The target was a HEAT repeat domain-containing protein from a Cloacimonadota bacterium.

Target sequence: MKKDIKEEFIHLSLRYIDGIKNGPLSRSNAACKKLRQICKVKCESDDKGHKFFSELIAHDEPAVRLWAATFLYLSDPIAATAEFQALEKLRVSHVSAFAFGSLLDIKNGNYKIIFD

Starting binder sequence: MSEEKILEIFREFIKYLIKKGLTFSEIQNDVKSFIQYLLRKFNKDIDKDSIDELFEKSLDIFAEVKENQ

Structure prediction before any mutation:
């Protein structure tokens, strides 16, 4: 099957945040699971997803950038941290809180990427 | 992850918000958003009952942090 996996990542990120904002929360939970499956495959690639996630952190939508930064951390923690800092400053409800939590984990040496 | 680790992360977030000069009414949405982050961090589904339970605990934590200011 031929799919644009970047477009699927974008769609799922938007579906995720839509479920948070407008309900049902089950939509966000399902999108999260599918995002982690895509991202696991990309993180297992030769560049650990660096090209894939680096392109996605330039996206206009904060939810897309949040998901991209989360997994970019494996290959480029400096760029991922900078994006979390930018997202925190936006004060976008869920996205900014998630960015704050990620930055706290990084500061404390507890940052972990969840693939399952 | 133990409940104590969850509550400690929560306390750090509330300290951060109080340091920024926010009132409790101003931080309620931020607290609820942070609960969603915590549920994701511990690989749990986000649902209303879990949000409500942790939000009630946040009230006790907020009072504790304010008294220690």
């Amino acid at each position: 099957m031929k799919k644009d996996i970047k477009e699927e990542f974008i769609h799922l990120s938007l579906r995720y945040i839509d479920g948070i904002k407008n309900g049902p929360l089950s939509r966000s939970n399902a999108a999260c699971k599918k995002l982690r499956q895509i991202c696991k495959v990309k993180c297992e690639s030769d560049d650990k997803g660096h090209k894939f996630f680096s392109e996605l952190i330039a996206h206009d939508e904060p939810a897309v950038r949040l998901w991209a930064a989360t997994f970019l951390y494996l290959s480029d923690p400096i760029a991922a941290t900078a994006e979390f800092q930018a997202l925190e400053k936006l004060r976008v409800s869920h996205v900014s809180a998630f960015a704050f939590g990620s930055l706290l984990d990084i500061k404390n040496g507890n940052y972990k990427i969840i693939f399952d | 992850m133990s409940e104590e680790k969850i509550l400690e992360i929560f306390r750090e977030f509330i300290k951060y918000l109080i340091k920024k000069g926010l009132t409790f009414s101003e931080i309620q949405n931020d607290v609820k958003s942070f609960i969603q982050y915590l549920l994701r961090k511990f690989n749990k589904d986000i649902d209303k009952d879990s949000i409500d339970e942790l939000f009630e605990k946040s009230l006790d934590i907020f009072a504790e942090v304010k008294e220690n200011q």

All structures and effects on binding described here were computed predictions, not measurements.

The first step made the replacements I9M, F13H and R40Q in the starting binder, which had no reliable placement on the target and thus no assignable contacts. The modelled interface improved greatly, and this became the working design. In the binder's first helix, M9 lay against target L104 and H13 against target F100. In the second, Q40 hydrogen-bonded to target Y16, made a backbone hydrogen bond with target R36, and touched target C32, W67 and F98. Removing a positive charge near R36 may have helped, although the three effects could not be separated.

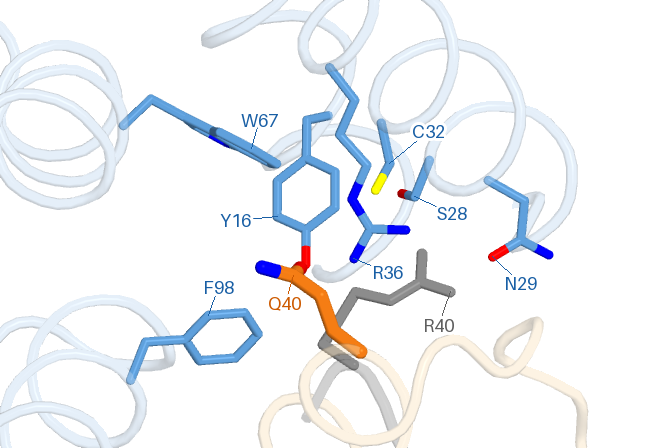
R40Q beside target Y16, C32, R36 and F98, with the old side chain gray, the new one orange and target residues blue. In every panel, a dashed line is a polar contact in that particular model; the text counts only contacts that most of the models share.

The second step combined H13F, S33R, F34L and K41M. Binder H13 and F34 had touched target F100, S33 had hydrogen-bonded to target H94, and K41 had formed a salt bridge with target D105. The set was predicted to be strongly deleterious and was dropped. No dependable binding mode remained, perhaps because arginine crowded H94 while methionine removed the charge pair.

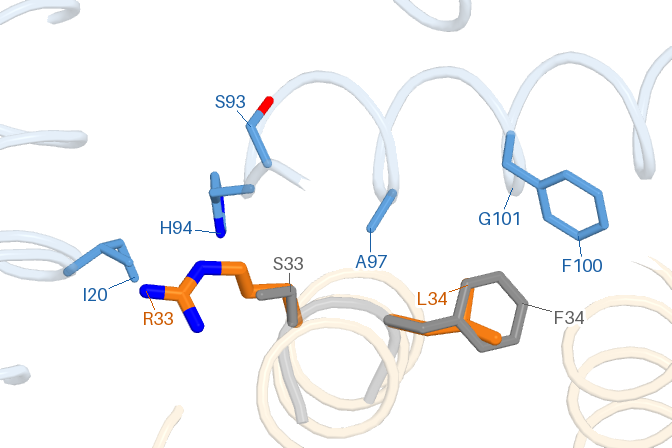
S33R and F34L near target H94, A97, F100 and G101.

Next came Y16F, D30S, Y37I and I46E. Binder Y16 had hydrogen-bonded to target E88, D30 had grazed target A97, and I46 had rested on target L25. Binder Y37 had covered target F98, G101 and S102, hydrogen-bonding to target D105 and the G101 backbone. The modelled interface deteriorated sharply, leaving the binder without a clear position. Isoleucine lacks tyrosine's reach and hydroxyl, and glutamate is a poor partner for leucine, so either could have contributed.

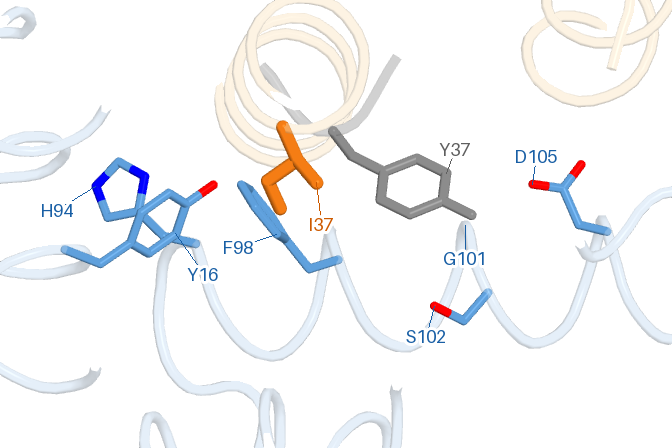
Y37I, laid onto the earlier design's pose, beside target F98, G101, S102 and D105.

The fourth step introduced S33A together with N43S, D45Q and D47G in the loop after the second helix. Binder S33 and N43 had hydrogen-bonded to target H94 and R36, respectively, while D45 had touched target N29 and D47 had brushed target L25. The prediction was strongly deleterious. The complex became uncertain, plausibly because alanine cannot make the serine's hydrogen bond and the altered loop held its shape less well.

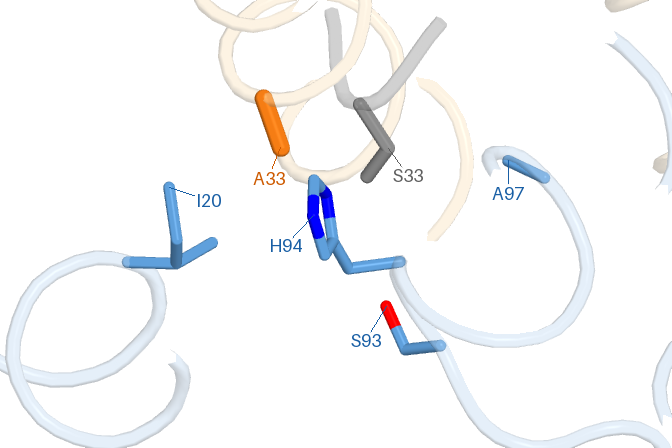
S33A among target I20, S93, H94 and A97.

Q40L, K41R, I46V and E53Y followed. Binder Q40 had bonded to target Y16, K41 had paired with target D105, and I46 had met target L25, whereas E53 had no regular partner. The modelled interface deteriorated severely, and the working design was retained. No new contacts could be trusted. Loss of the glutamine amide and shortening of the loop's hydrophobic side chain were possible causes.

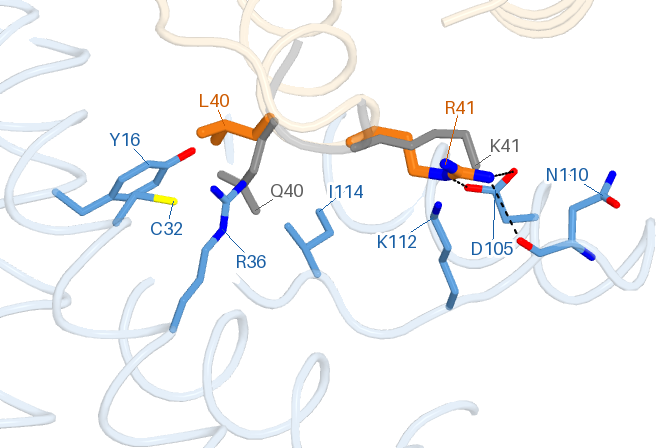
Q40L and K41R with target Y16, R36, D105 and N110.

The sixth step joined K41R to E8A, N29E and Q36I. Binder K41 had engaged target D105 and the backbone of target N110, Q36 had lain against target I20 and F98, and binder E8 and N29 had made no lasting contact. This combination was predicted to be beneficial and became the working design. R41 kept the salt bridge, I36 kept both neighbours, and A8 and E29 stayed clear of the target. Isoleucine probably suited that nonpolar patch better than glutamine, though it was not tested alone.

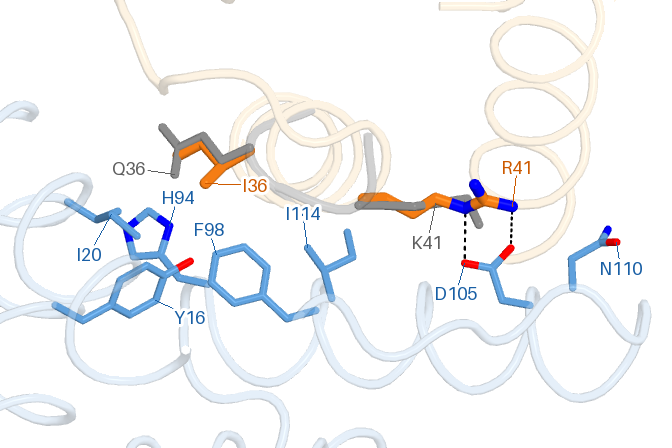
K41R and Q36I with target I20, F98, D105 and N110.

Q40L and I46V were then tried as a pair. Binder Q40 had hydrogen-bonded to target Y16, and I46 had leaned on target L25. The modelled interface deteriorated, and the pair was set aside. Both new residues kept those neighbours and their backbone hydrogen bonds, but L40 could not bond to the tyrosine hydroxyl, and binder S33 lost its bond to target H94. Nonpolar contact at position 40 seemed an inadequate substitute for the amide.

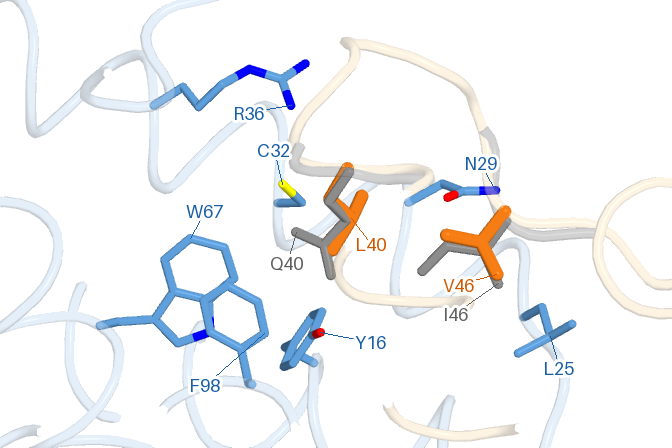
Q40L and I46V beside target Y16, L25, N29 and R36.

The eighth step comprised H13V, S33N and Y37L. Binder H13 had touched target F100, S33 had bonded to target H94, and Y37 had spanned the target helix from F98 to D105. These replacements were predicted to be highly deleterious, and no credible arrangement of the complex emerged. As with isoleucine earlier, leucine at position 37 removed both ring and hydroxyl, a likely cost among several.

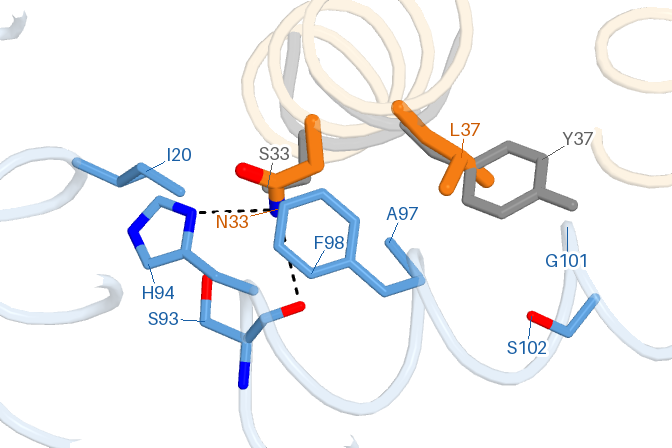
Y37L and S33N facing target H94, F98, G101 and S102.

I36V, Q40Y and I46E altered binder residues that had touched, in turn, target I20 and F98, target Y16, and target L25. A large deterioration of the modelled interface followed, and the binder shifted. V36 now met target Y16 and S28, Y40 reached the backbone of target I114, and E46 only skimmed target N29. The bond from binder S33 to target H94 disappeared. The bulky tyrosine may have found its new contacts at the expense of the overall fit.

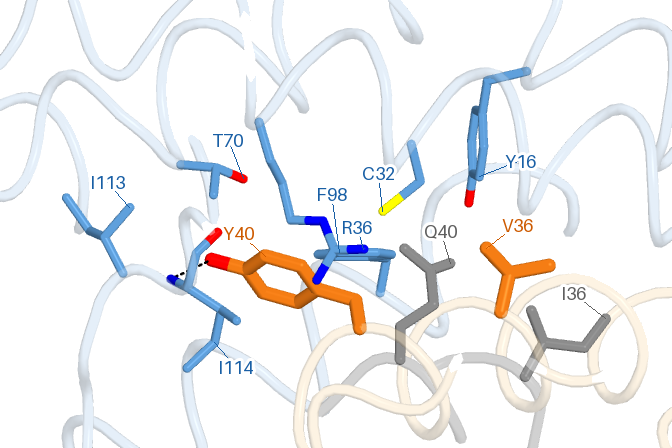
Q40Y and I36V among target Y16, C32, R36, F98 and I114.

The tenth step paired M9Y with F34N, where binder M9 had contacted target L104 and F34 had contacted target F100. The pair was predicted to be deleterious and was not kept. Y9 hydrogen-bonded to target D105 instead of lying on L104, N34 had no consistent partner, and binder Y37 lost its packing against target S102. One new hydrogen bond apparently did not repay the lost hydrophobic contact.

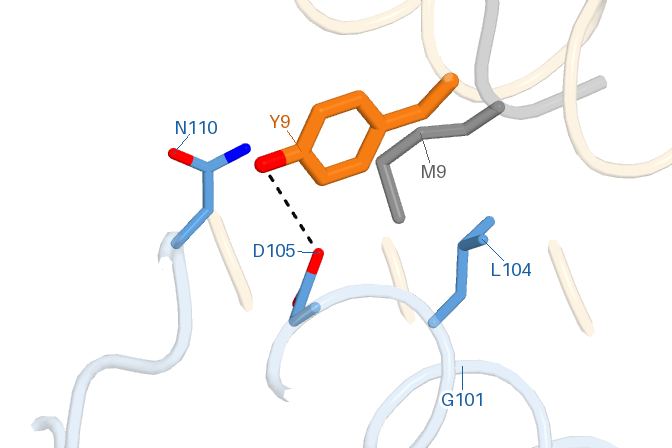
M9Y near target G101, L104, D105 and N110.

D30S, F34L, K48D and F62Y came next. Binder F34 had rested on target F100, D30 and K48 had grazed target A97 and L25, respectively, and F62 had no stable contact. The modelled interface improved, and all four entered the working design. L34 lightly touched target A97, F100 and G101, while the other three positions behaved as before. Binder M9 gained contact with target G101 and H13 with target A97, although binder Y16 lost its bond to target E88. A smaller but still hydrophobic residue at 34 may have let the first helix settle closer.

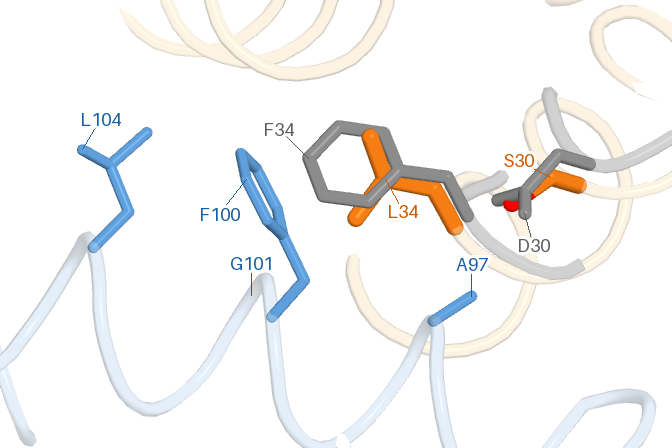
F34L and D30S opposite target A97, F100, G101 and L104.

The twelfth step made E12R, E29P, L34Y and I46V. Binder E12 had touched target L104, L34 had sat near target A97, F100 and G101, I46 had met target L25, and E29 had been free of the target. The result was predicted to be strongly deleterious, with no well-defined complex. Proline could have disturbed the second helix, or tyrosine could have crowded position 34.

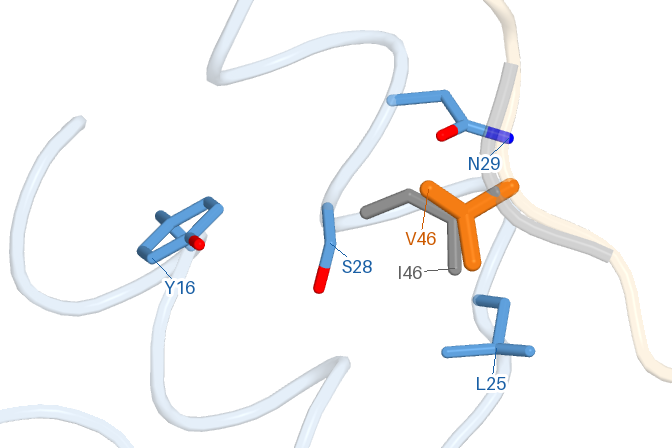
I46V beside target Y16, L25, S28 and N29.

K20H and D48T changed two binder residues in marginal contact with target R91 and L25, respectively. They were predicted to be neutral, and the working design stood. H20 lay more fully against R91, while T48 remained at the edge of L25. These peripheral contacts seemed to matter little in either form.

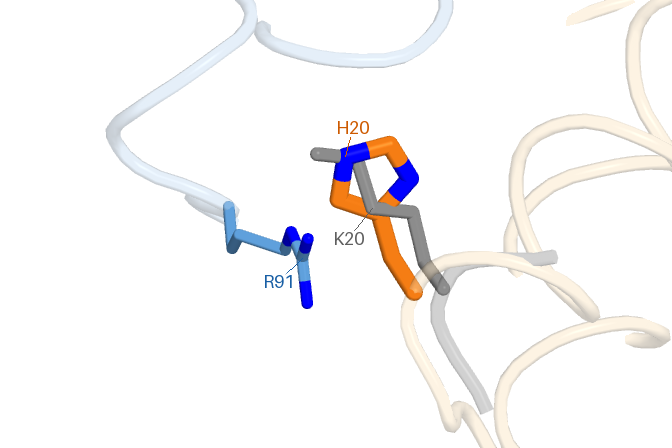
K20H next to target R91.

The fourteenth step combined M9F and Y37M. Binder M9 had covered target G101 and L104, and Y37 had hydrogen-bonded to target D105 and the backbone of target G101 and S102. The modelled interface deteriorated greatly. M37 still touched target F98 and G101 but made none of those bonds, F9 merely brushed D105, and binder R41 and N43 lost contacts with target N110 and I114. This again suggested that hydrophobicity alone was insufficient at 37, although F9 may have shared the cost.

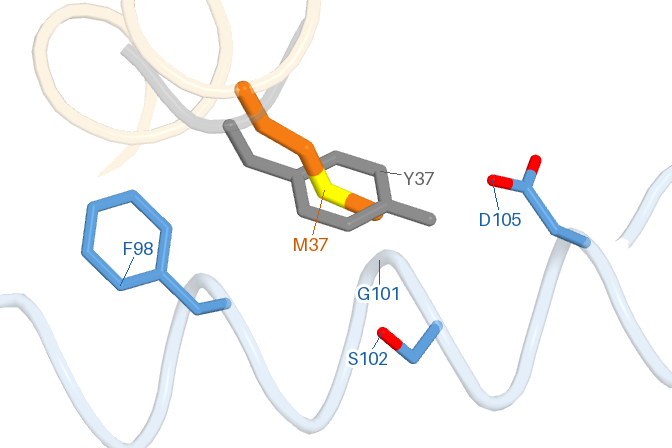
Y37M against target F98, G101, S102 and D105.

D47Q and I51V replaced binder residues that had each made only glancing contact with target L25. The pair was predicted to be strongly deleterious. Q47 still grazed L25, V51 no longer did, and binder M9 lost contact with target G101. These small differences did not explain so large an effect.

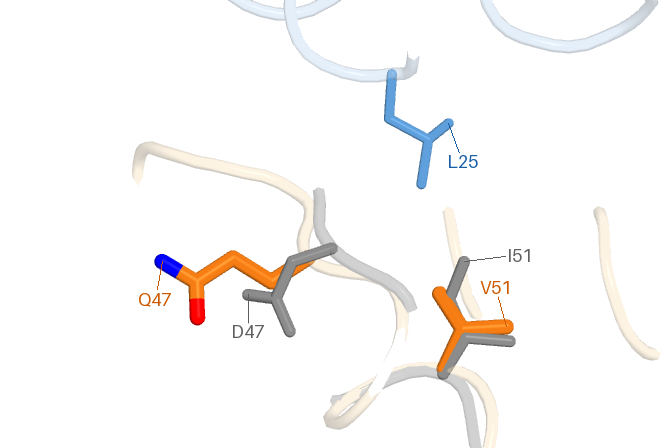
D47Q and I51V near target L25.

The sixteenth step brought K5V, S33D and Q40H. Binder K5 had just reached target N110, while S33 and Q40 had hydrogen-bonded to target H94 and Y16. The modelled interface deteriorated markedly. V5 left the target, yet D33 bonded to both side chain and backbone of H94, and H40 bonded to target Y16 and N29. Meanwhile, binder H13, Y16 and N43 lost interactions with target A97, E88 and R36, respectively. Local gains may have come at the price of poorer seating elsewhere.

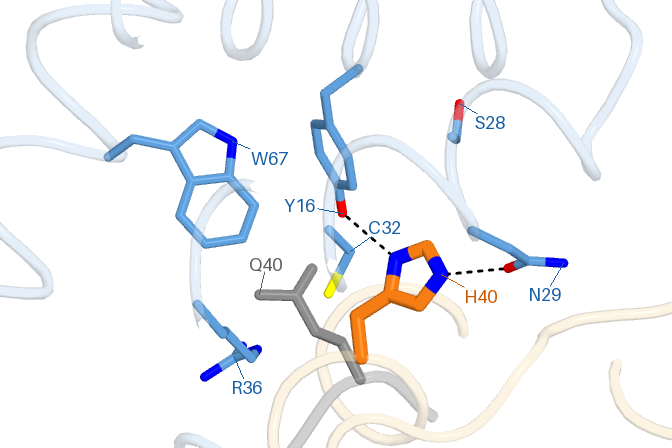
Q40H among target Y16, S28, N29, C32 and R36.

E12T, L22I, I46T and D48Q were tried together. Binder E12 had touched target L104 and L22 target R91, while I46 and, faintly, D48 had touched target L25. This set was predicted to be highly deleterious. T12 and Q48 kept their neighbours, but I22 drew back from R91, and T46 lost L25 while retaining its backbone bond to target N29. Contacts with target A97, F98 and F100 also thinned. New hydrogen bonds from binder Q40 and R41 apparently failed to offset the reduced packing.

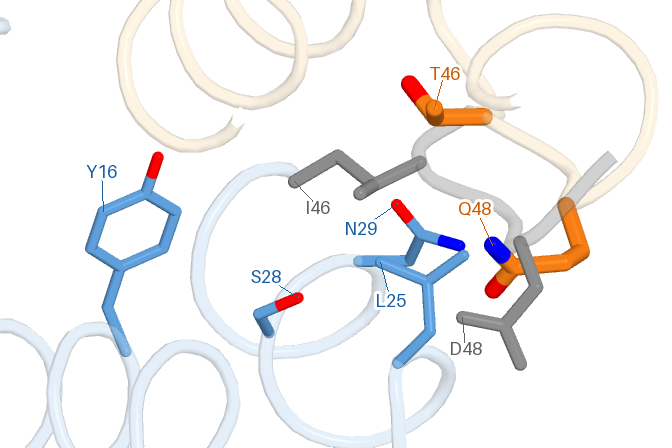
I46T and D48Q with target Y16, L25, S28 and N29.

The eighteenth step made Y16F and K20R. Binder Y16 had lain against target E88 and F100, and K20 had skimmed target R91. The modelled interface improved, and both replacements were kept. F16 preserved the ring's contacts, while R20 lay along target K89 and hydrogen-bonded to the backbone of target E88 and K89. Binder M9 lost contact with target G101. The tyrosine hydroxyl, already without a target partner, was probably dispensable, and arginine likely suited the carbonyls exposed at the end of the target helix.

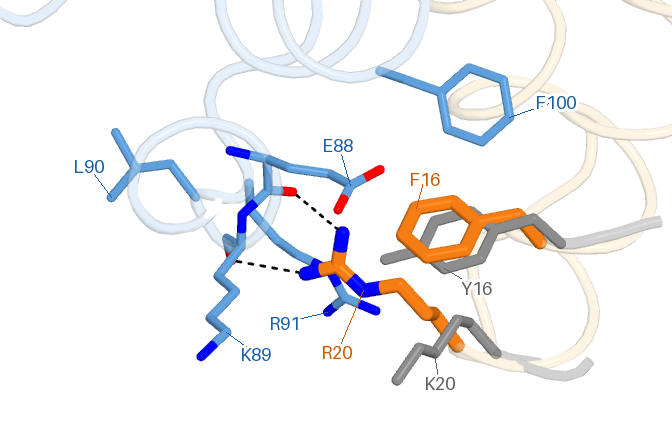
K20R and Y16F beside target E88, K89, R91 and F100.

This working design was the best overall, with a confidently modelled interface greatly improved over the start. It carried E8A, I9M, F13H, Y16F, K20R, N29E, D30S, F34L, Q36I, R40Q, K41R, K48D and F62Y.

Final binder sequence: MSEEKILAMFREHIKFLIKRGLTFSEIQESVKSLIIYLLQRFNKDIDDDSIDELFEKSLDIYAEVKENQ

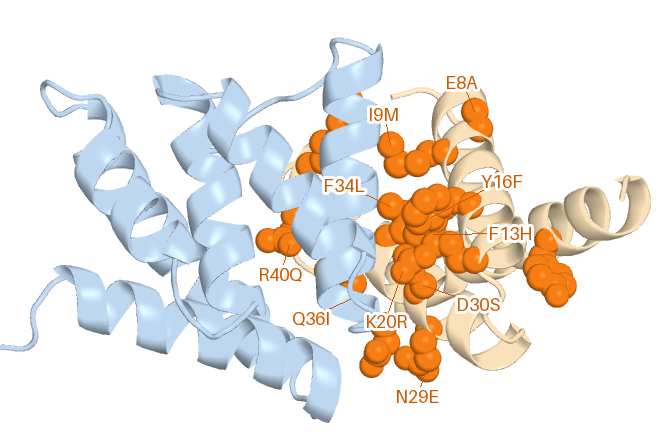
The whole final complex, with the target pale blue, the binder pale orange and side chains that differ from the start shown as orange spheres.

Because replacements always came in groups, preferences at single positions remained inferences. In the binder's second helix, the predictions favored a small hydrogen-bonding serine at 33 for target H94, isoleucine at 36 for target I20 and F98, and tyrosine at 37, whose ring and hydroxyl served target F98, G101 and D105. They also favored glutamine at 40 for target Y16 and a positive charge at 41 for target D105. In the following loop, they favored asparagine at 43 for target R36 and isoleucine at 46 for target L25. Along the first helix, the preferred residues were methionine at 9 for target L104, histidine at 13 and phenylalanine at 16 around target F100, and arginine at 20 for the backbone of target E88 and K89.

The predictions disfavored designs with aromatic residues at binder position 9, asparagine or tyrosine in place of leucine or phenylalanine at 34, aliphatic residues at 37, and smaller or polar residues at 46. Every design that gave up binder S33 or Q40 also fared worse in the predictions, even when the substitute made additional hydrogen bonds.